# A nanobody against a helical face of CsoR

An arginine sits at the centre of this site on the copper-sensing repressor CsoR from Dehalococcoides, between other basic residues and a patch rich in small side chains. All structures were computed, and each change in binding was predicted rather than measured.

Target: MSKKHTHKQTRSVINRLSRIEGHIRAIKSMLEEERPCPEILIQLAAVKSAITKASRLVLEDHMESCLYQATKANAPEKEWENLKEALGKYVM

Starting nanobody: QVQLQESGGGLVQAGGSLRLSCAASGSISNILYMTWYRQAPGKQREWVATMINGGLTIYASSVEGRFTLSRDNAKNTVYLQMNSLKPEDTAVYYCNLETGSSDYWGQGTQVTVSS

Backbone model:
């Protein structure tokens, strides 16, 4: 893969993952403090949502890369198949 | 439509304190995160601190214990209290508001910590 078309969302995804790490660390502390189970579950659900958003950005960035390669490579069917495969893995 | 305005940046000596503000205007629902990021010259943007729906706050390890988030619900404003500032904290600080569907950014406020 050429670095000239690097994923411009990479830093954003890394930052979101850093935030998720901090959030998980806070949940571990809540467990150590014996916080009520409903509070823990609310935070775990928020982490799940944050992971989903990070995954969406990765997928969107991949889709943009596939479209860009299709316009430059004159092989749009191959790039379309790459996109379909990625979507299948995300949905599954 | 949401607009974010950061303020409170400036020049401060090492060991000093600043309080940044991020005021959100407009009607906002489904707020998931209100986040501060920073970007030093020549470096990539990094996550600093986040206030999560429900008031839980989380911090990057580099600022934990020195920075504190708080909010004023009446003004839709989140504050970042920065204590024990170091020259490496010098950066443009950006406020970000993330809803279930949308991502909003302020224009940034400069923080400069002199040695």
């Amino acid at each position: 893969m050429s670095k000239k078309h690097t994923h411009k969302q990479t830093r954003s995804v890394i930052n979101r993952l850093s935030r998720i790490e901090g959030h998980i660390r806070a949940i571990k502390s809540m467990l150590e403090e014996e916080r009520p189970c409903p509070e823990i579950l609310i935070q775990l659900a928020a982490v799940k949502s944050a992971i989903t958003k990070a995954s969406r950005l990765v997928l969107e960035d991949h889709m943009e890369s596939c479209l860009y390669q299709a316009t430059k490579a004159n092989a749009p069917e191959k790039e379309w198949e790459n996109l379909k495969e990625a979507l299948g893995k995300y949905v599954m | 439509q949401v607009q974010l305005q950061e303020s409170g940046g400036g020049l401060v000596q090492a060991g000093g304190s600043l309080r940044l503000s991020c005021a959100a205007s407009g009607s906002i629902s489904n707020i998931l995160y209100m986040t501060w990021y920073r970007q030093a010259p020549g470096k990539q943007r990094e996550w600093v601190a986040t206030m999560i729906n429900g008031g839980l706050t989380i911090y990057a390890s580099s600022v934990e214990g020195r920075f504190t988030l708080s909010r004023d619900n009446a003004k839709n404003t989140v504050y970042l209290q920065m204590n024990s500032l170091k020259p490496e904290d010098t950066a443009v600080y950006y406020c970000n508001l993330e809803t279930g569907s949308s991502d909003y950014w302020g224009q940034g406020t400069q923080v400069t910590v002199s040695s």

That arginine, target Arg19, was initially surrounded by nanobody Tyr33, Thr35, Trp47, Thr50, Ile58 and Glu98. Numbering is sequential along each chain, not an antibody scheme. Every substitution was made in the current lead, the best nanobody so far.

## Isoleucine in place of Asn53

Asn53 in CDR2 only grazed target Gln43. The predicted effect was positive, and this design became the current lead. The Ile53 backbone hydrogen-bonded to Gln43, perhaps because a branched side chain helped position the loop.

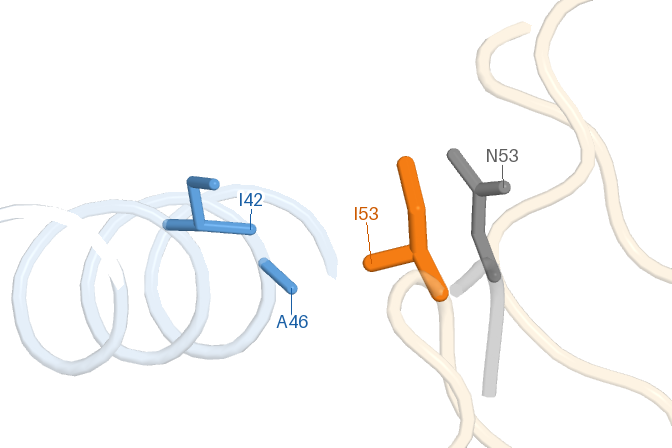
Asn53 (gray) changed to isoleucine (orange), with target Ile42 and Ala46 (blue). The close-ups each come from a single predicted structure, whose polar contacts are dashed; the text follows the consensus of the predictions, so the two can differ.

## Tryptophan in place of Tyr33, glutamine in place of Ser101

Tyr33 in CDR1 lay against target Arg19, His23 and Ala50, hydrogen-bonding to His23; Ser101 in CDR3 brushed target Lys53. The modelled interaction got weaker. Trp33 retained only His23 packing and Gln101 had no stable partner, suggesting that the larger ring fitted poorly.

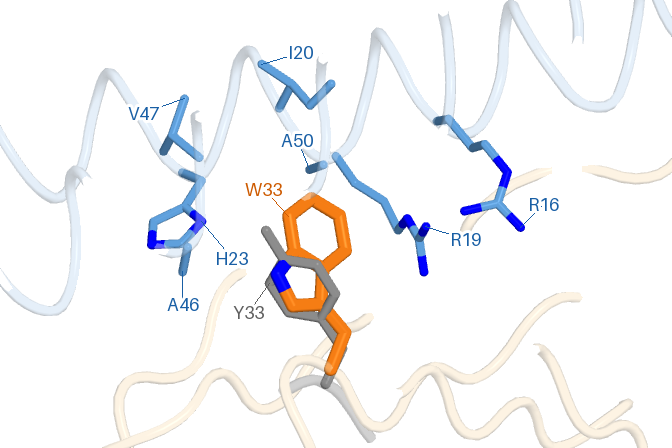
Tryptophan replacing Tyr33, with target Arg19, His23 and Ala50.

## Arginine in place of Glu98, proline in place of Gly100

In CDR3, Glu98 formed salt bridges with target Arg16, Arg19 and Lys53, while Gly100 skimmed Lys53. The predicted effect was strongly negative, with no reliable placement of the nanobody. Charge repulsion was a likely cause, though proline may also have distorted the loop.

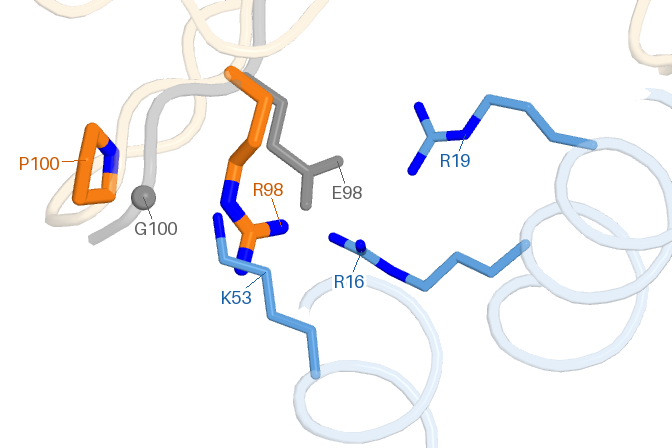
The Arg98 and Pro100 substitutions overlaid on the earlier pose, with target Arg16, Arg19 and Lys53.

## Phenylalanine in place of Tyr33, serine in place of Ile52

Tyr33 and CDR2's Ile52 both touched target His23. The modelled interaction got stronger, and both substitutions were kept. Phe33 covered target His23, Ala46 and Ala50, while Ser52 hydrogen-bonded to target Gln43. A nonpolar ring plausibly suited the alanines, but either change could have helped.

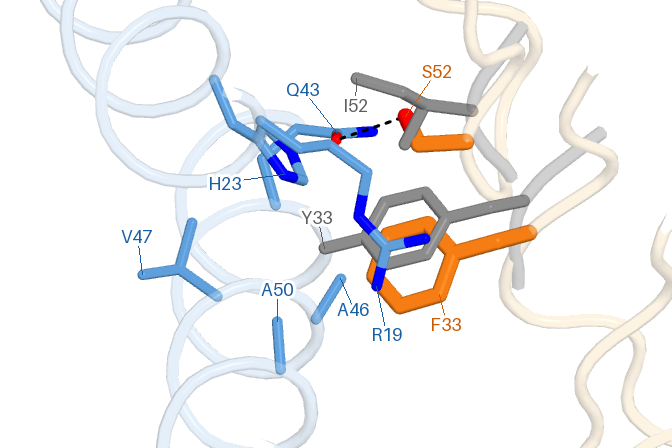
The Phe33 and Ser52 substitutions, with target His23, Gln43, Ala46 and Ala50.

## Valine in place of Ser52

Ser52 had its hydrogen bond to target Gln43. Predicted binding was essentially unchanged, so serine stayed. Val52 met target His23 while Phe33 lost that contact, apparently an even trade.

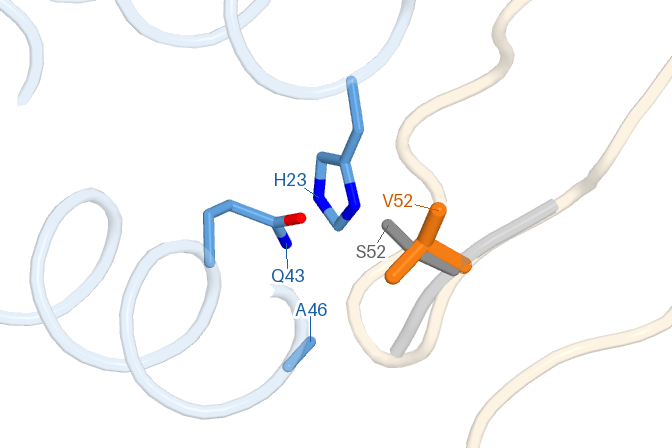
Valine replacing Ser52, with target His23, Gln43 and Ala46.

## Valine in place of Phe33, glutamine in place of Ile58

Phe33 covered target His23, Ala46 and Ala50; Ile58 in CDR2 rested on target Gly22 and His23. The modelled interaction became much weaker, and no dependable arrangement emerged. Shrinking one hydrophobic side chain and making another polar probably removed too much packing.

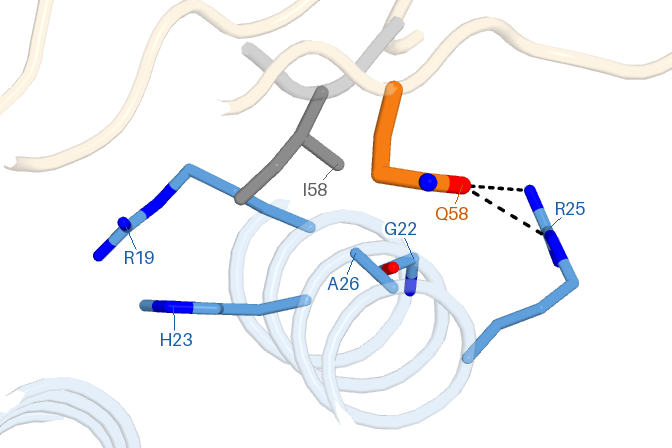
Glutamine replacing Ile58, with target Gly22, His23 and Ala26.

## Proline in place of Ser52, glutamate in place of Leu56

Both CDR2 residues contacted target Gln43, and Leu56 also reached target Ala26 and Met30. A large negative effect was predicted, leaving the complex uncertain. Proline may have bent the loop, or glutamate may have placed charge against a nonpolar patch.

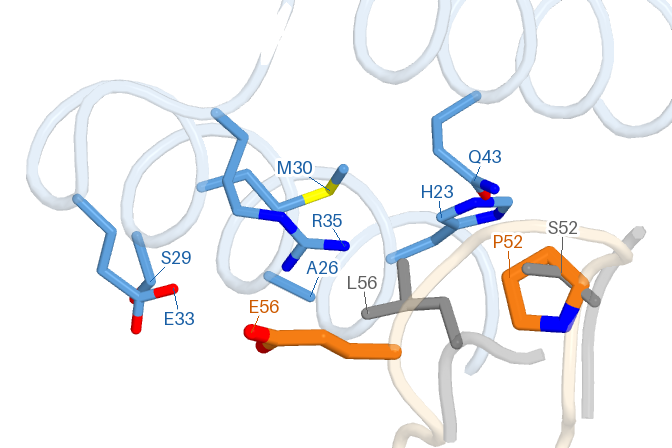
The Pro52 and Glu56 substitutions overlaid on the earlier pose, with target Ala26, Met30 and Gln43.

## Leucine in place of Thr50, arginine in place of Thr99

Thr50 in CDR2 leaned on target Arg19; Thr99 in CDR3 had no lasting contact. The predicted effect was positive, and both were carried forward. Leu50 only brushed target Arg19 and His23, and Arg99 remained unengaged, so their own contacts explained little. Elsewhere, nanobody Leu32 gained packing against target Ala46 and nanobody Trp47 a hydrogen bond to target Ser18, while Thr35 lost its bond to Arg19.

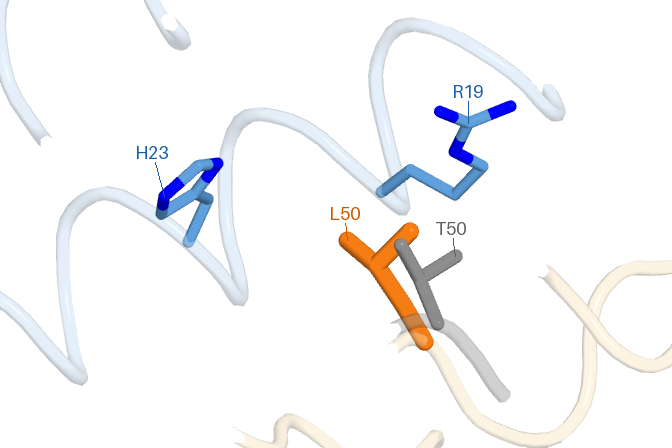
Leucine replacing Thr50, with target Arg19 and His23.

## Isoleucine in place of Leu32, aspartate in place of Glu98

Leu32 in CDR1 touched target Ala46, and Glu98 bridged the target's basic cluster. The modelled interaction weakened. Ile32 kept Ala46 and added target Ser49, but Asp98 paired only with Lys53. The shorter acid probably could not reach the arginines.

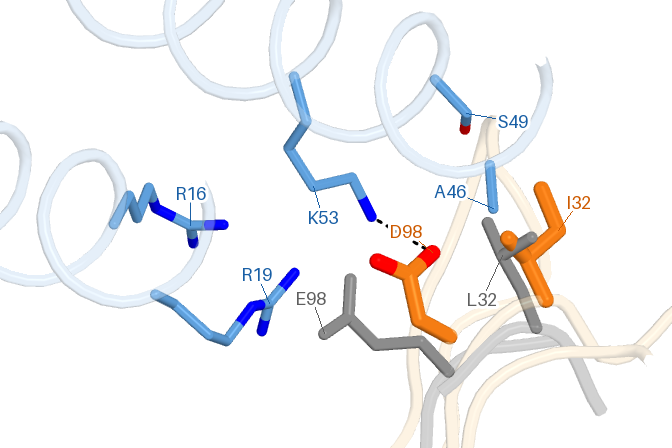
The Ile32 and Asp98 substitutions, with target Arg16, Arg19, Ala46 and Lys53.

## Valine in place of both Ser52 and Ile58

Ser52 bonded to target Gln43, while Ile58 spanned target Gly22, His23 and Ala26. The modelled interaction strengthened, making this the current lead. Val52 nestled against His23 and Gln43, Val58 kept Gly22 and His23, and nanobody Thr35 and Leu50 engaged target Arg19. Since Val52 alone had been neutral earlier, the gain may have depended on the smaller residue at 58 or the intervening substitutions.

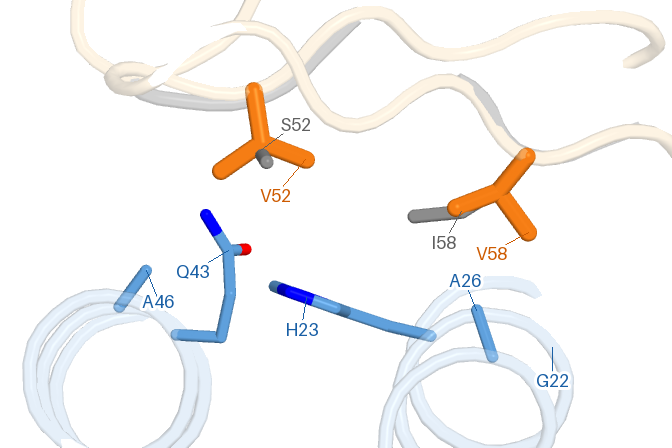
The Val52 and Val58 substitutions, with target Gly22, His23 and Gln43.

## Glutamate in place of Leu32, glutamine in place of Phe33

Both residues covered target Ala46, with Phe33 extending to target Arg19 and Ala50. The predicted effect was sharply negative. Glu32 found no steady partner, Gln33 made only glancing contacts, and framework Trp47 lost its hydrogen bonds. Polar groups seemed ill suited to the alanine surface.

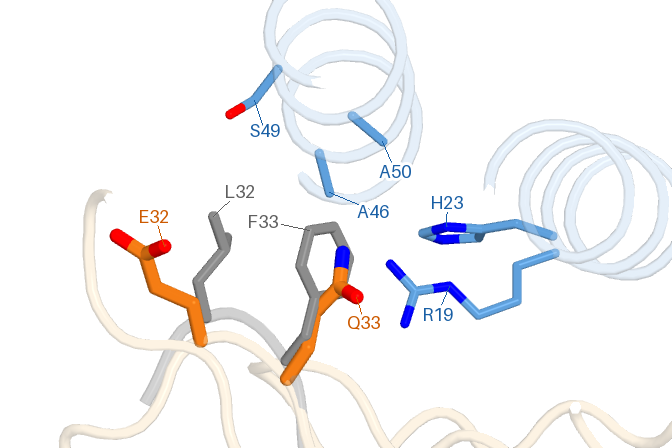
The Glu32 and Gln33 substitutions, with target Arg19, Ala46 and Ala50.

## Aspartate in place of Leu32, proline in place of Leu56

Leu32 sat against target Ala46, and Leu56 against target Ala26, Met30 and Gln43. The modelled interaction got far weaker, without a credible docking. Lost leucine packing was a plausible cause, as was backbone strain from proline.

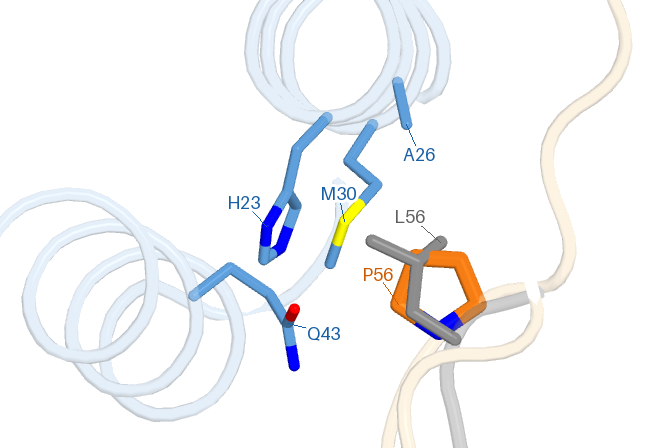
Proline replacing Leu56, with target Ala26, Met30 and Gln43.

## Tyrosine in place of Thr35

Thr35 in CDR1 hydrogen-bonded to target Arg19. This single substitution had a large negative predicted effect, and the nanobody could not be placed with confidence. There was probably no room for a ring beside the arginine.

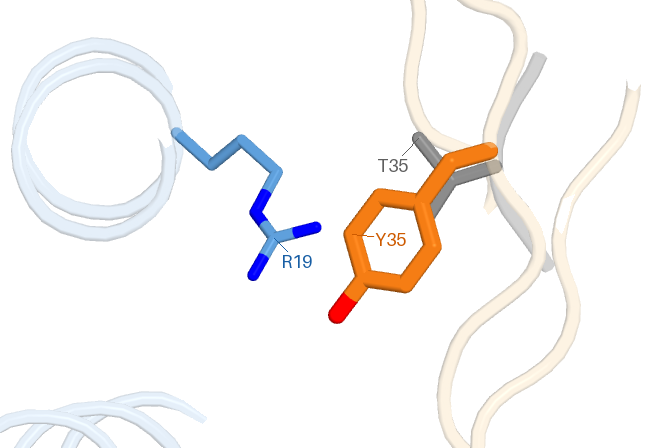
Tyrosine replacing Thr35, with target Arg19.

## Threonine in place of Ile53

Ile53 held target Gln43 through its backbone. The predicted effect was about neutral, and isoleucine remained. Thr53 preserved the bond, suggesting that their shared beta-branched shape mattered more than hydrophobicity.

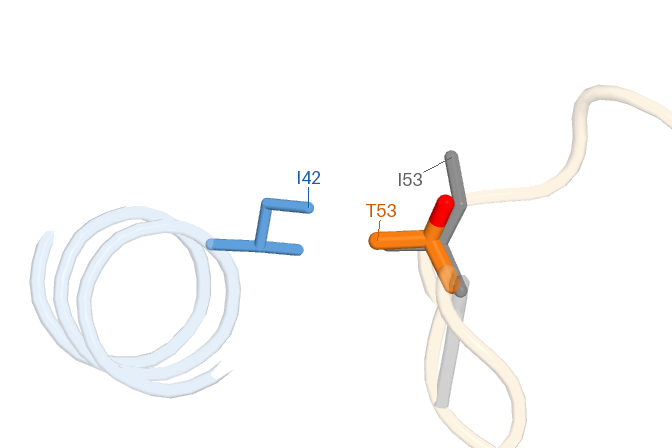
Threonine replacing Ile53, with target Ile42.

## Glutamate in place of Val58, phenylalanine in place of Tyr59

Val58 lay on target Gly22 and His23, and its CDR2 neighbour Tyr59 grazed target Arg25. The modelled interaction weakened greatly, with no trustworthy geometry. Burying a carboxylate against glycine seemed the likelier problem, though neither substitution was tested alone.

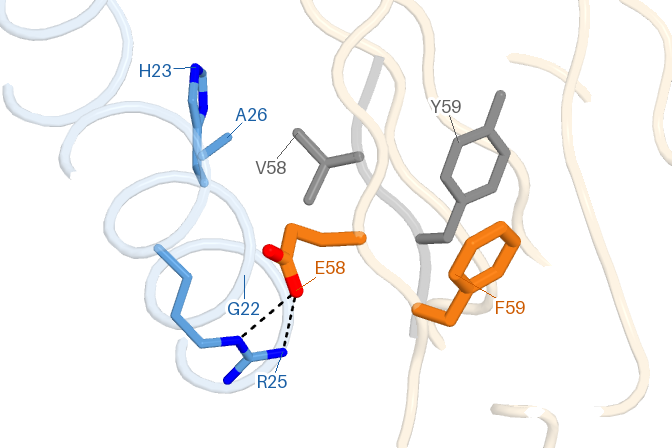
The Glu58 and Phe59 substitutions, with target Gly22, His23 and Arg25.

## Isoleucine in place of Val52, asparagine in place of Gly54

Val52 contacted target His23 and Gln43; Gly54, also in CDR2, skimmed Gln43. The predicted effect was strongly negative. Ile52 kept only His23, and Asn54 brushed target Ile42 and Gln43. Nanobody Thr35 lost its Arg19 bond and Val58 its His23 packing, as though added bulk had shifted the interface.

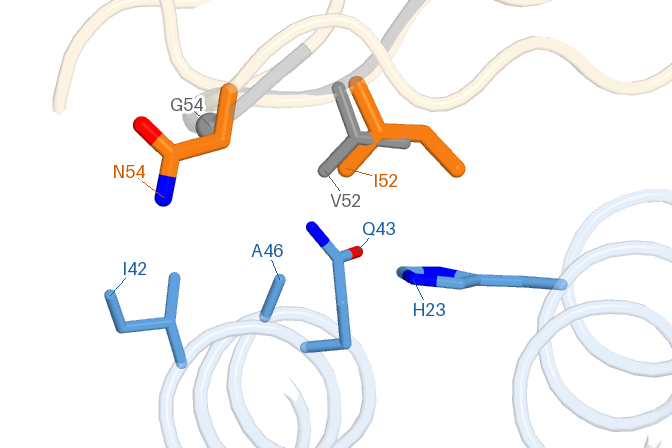
The Ile52 and Asn54 substitutions, with target His23, Ile42 and Gln43.

## Alanine in place of Gly54, serine in place of Asp103

Gly54 lightly touched target Gln43, while Asp103 in CDR3 formed a salt bridge with target Arg16. The modelled interaction got weaker. Ala54 made only marginal contacts and Ser103 none that persisted. The missing salt bridge offered one explanation, reduced loop flexibility another.

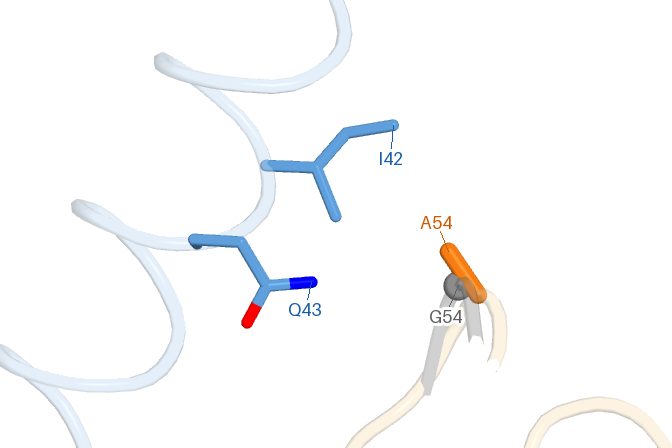
Alanine replacing Gly54, with target Ile42 and Gln43.

## Aspartate in place of Gly54, serine in place of Val58

Gly54 bordered target Gln43, and Val58 covered target Gly22 and His23. The predicted effect was very negative, and the binding mode was unresolved. Serine may have offered too little nonpolar surface, or the turn may have needed glycine.

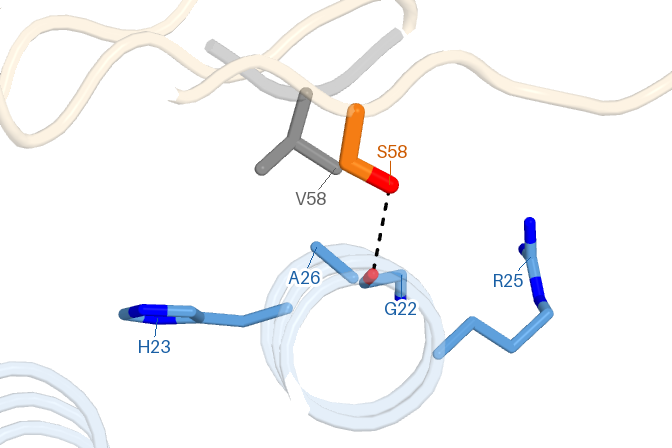
Serine replacing Val58, with target Gly22 and His23.

## Asparagine in place of Leu32, serine in place of Leu50

Leu32 met target Ala46, and Leu50 pressed against target Arg19 and His23. A negative effect was predicted. Asn32 disengaged, Ser50 scarcely reached Arg19, and nanobody Phe33 lost both alanine contacts. The leucines may have helped seat that ring.

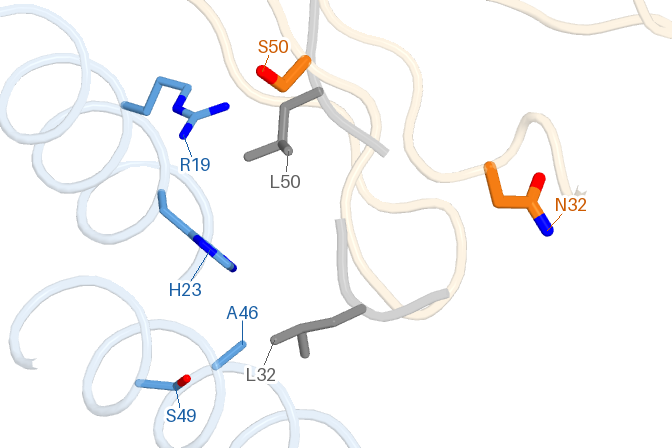
The Asn32 and Ser50 substitutions, with target Arg19, His23 and Ala46.

## What the predictions favored

The best design carried Phe33, Leu50, Val52, Ile53, Val58 and Arg99. Its interface was confidently modelled, and its predicted interaction was far stronger than at the start.

Final nanobody: QVQLQESGGGLVQAGGSLRLSCAASGSISNILFMTWYRQAPGKQREWVALMVIGGLTVYASSVEGRFTLSRDNAKNTVYLQMNSLKPEDTAVYYCNLERGSSDYWGQGTQVTVSS

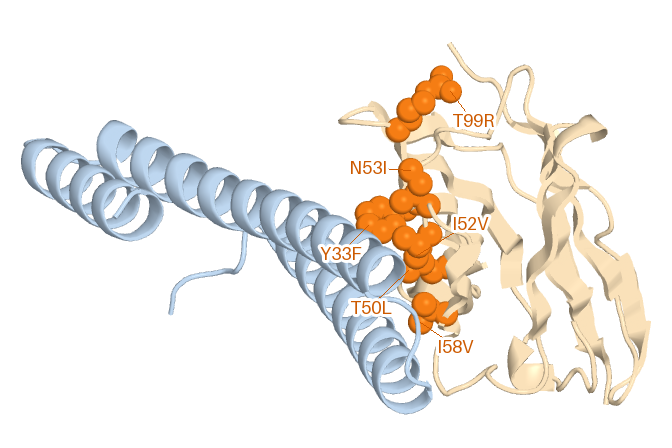
The final complex, with the target pale blue, the nanobody pale orange and substituted side chains as orange spheres.

Facing the target's basic cluster, the predictions favored acids: Glu98, long enough to reach Arg16, Arg19 and Lys53, supported by Asp103. Around target Arg19, they favored a small hydrogen-bonding residue at nanobody position 35, alongside framework Tyr37 and Trp47, which were never varied.

Elsewhere they favored closely fitted nonpolar side chains: Leu32 and Phe33 over the target's Ala46 and Ala50 patch, Leu50, Val52 and Val58 around target His23, and Leu56 against target Ala26 and Met30. Position 53 accepted isoleucine or threonine. With the caveat that most substitutions came in pairs, the predictions argued against reversing or shortening the acid at 98, adding bulk at 35, replacing Gly54, introducing loop prolines, or putting polar side chains at 32, 33, 56 and 58.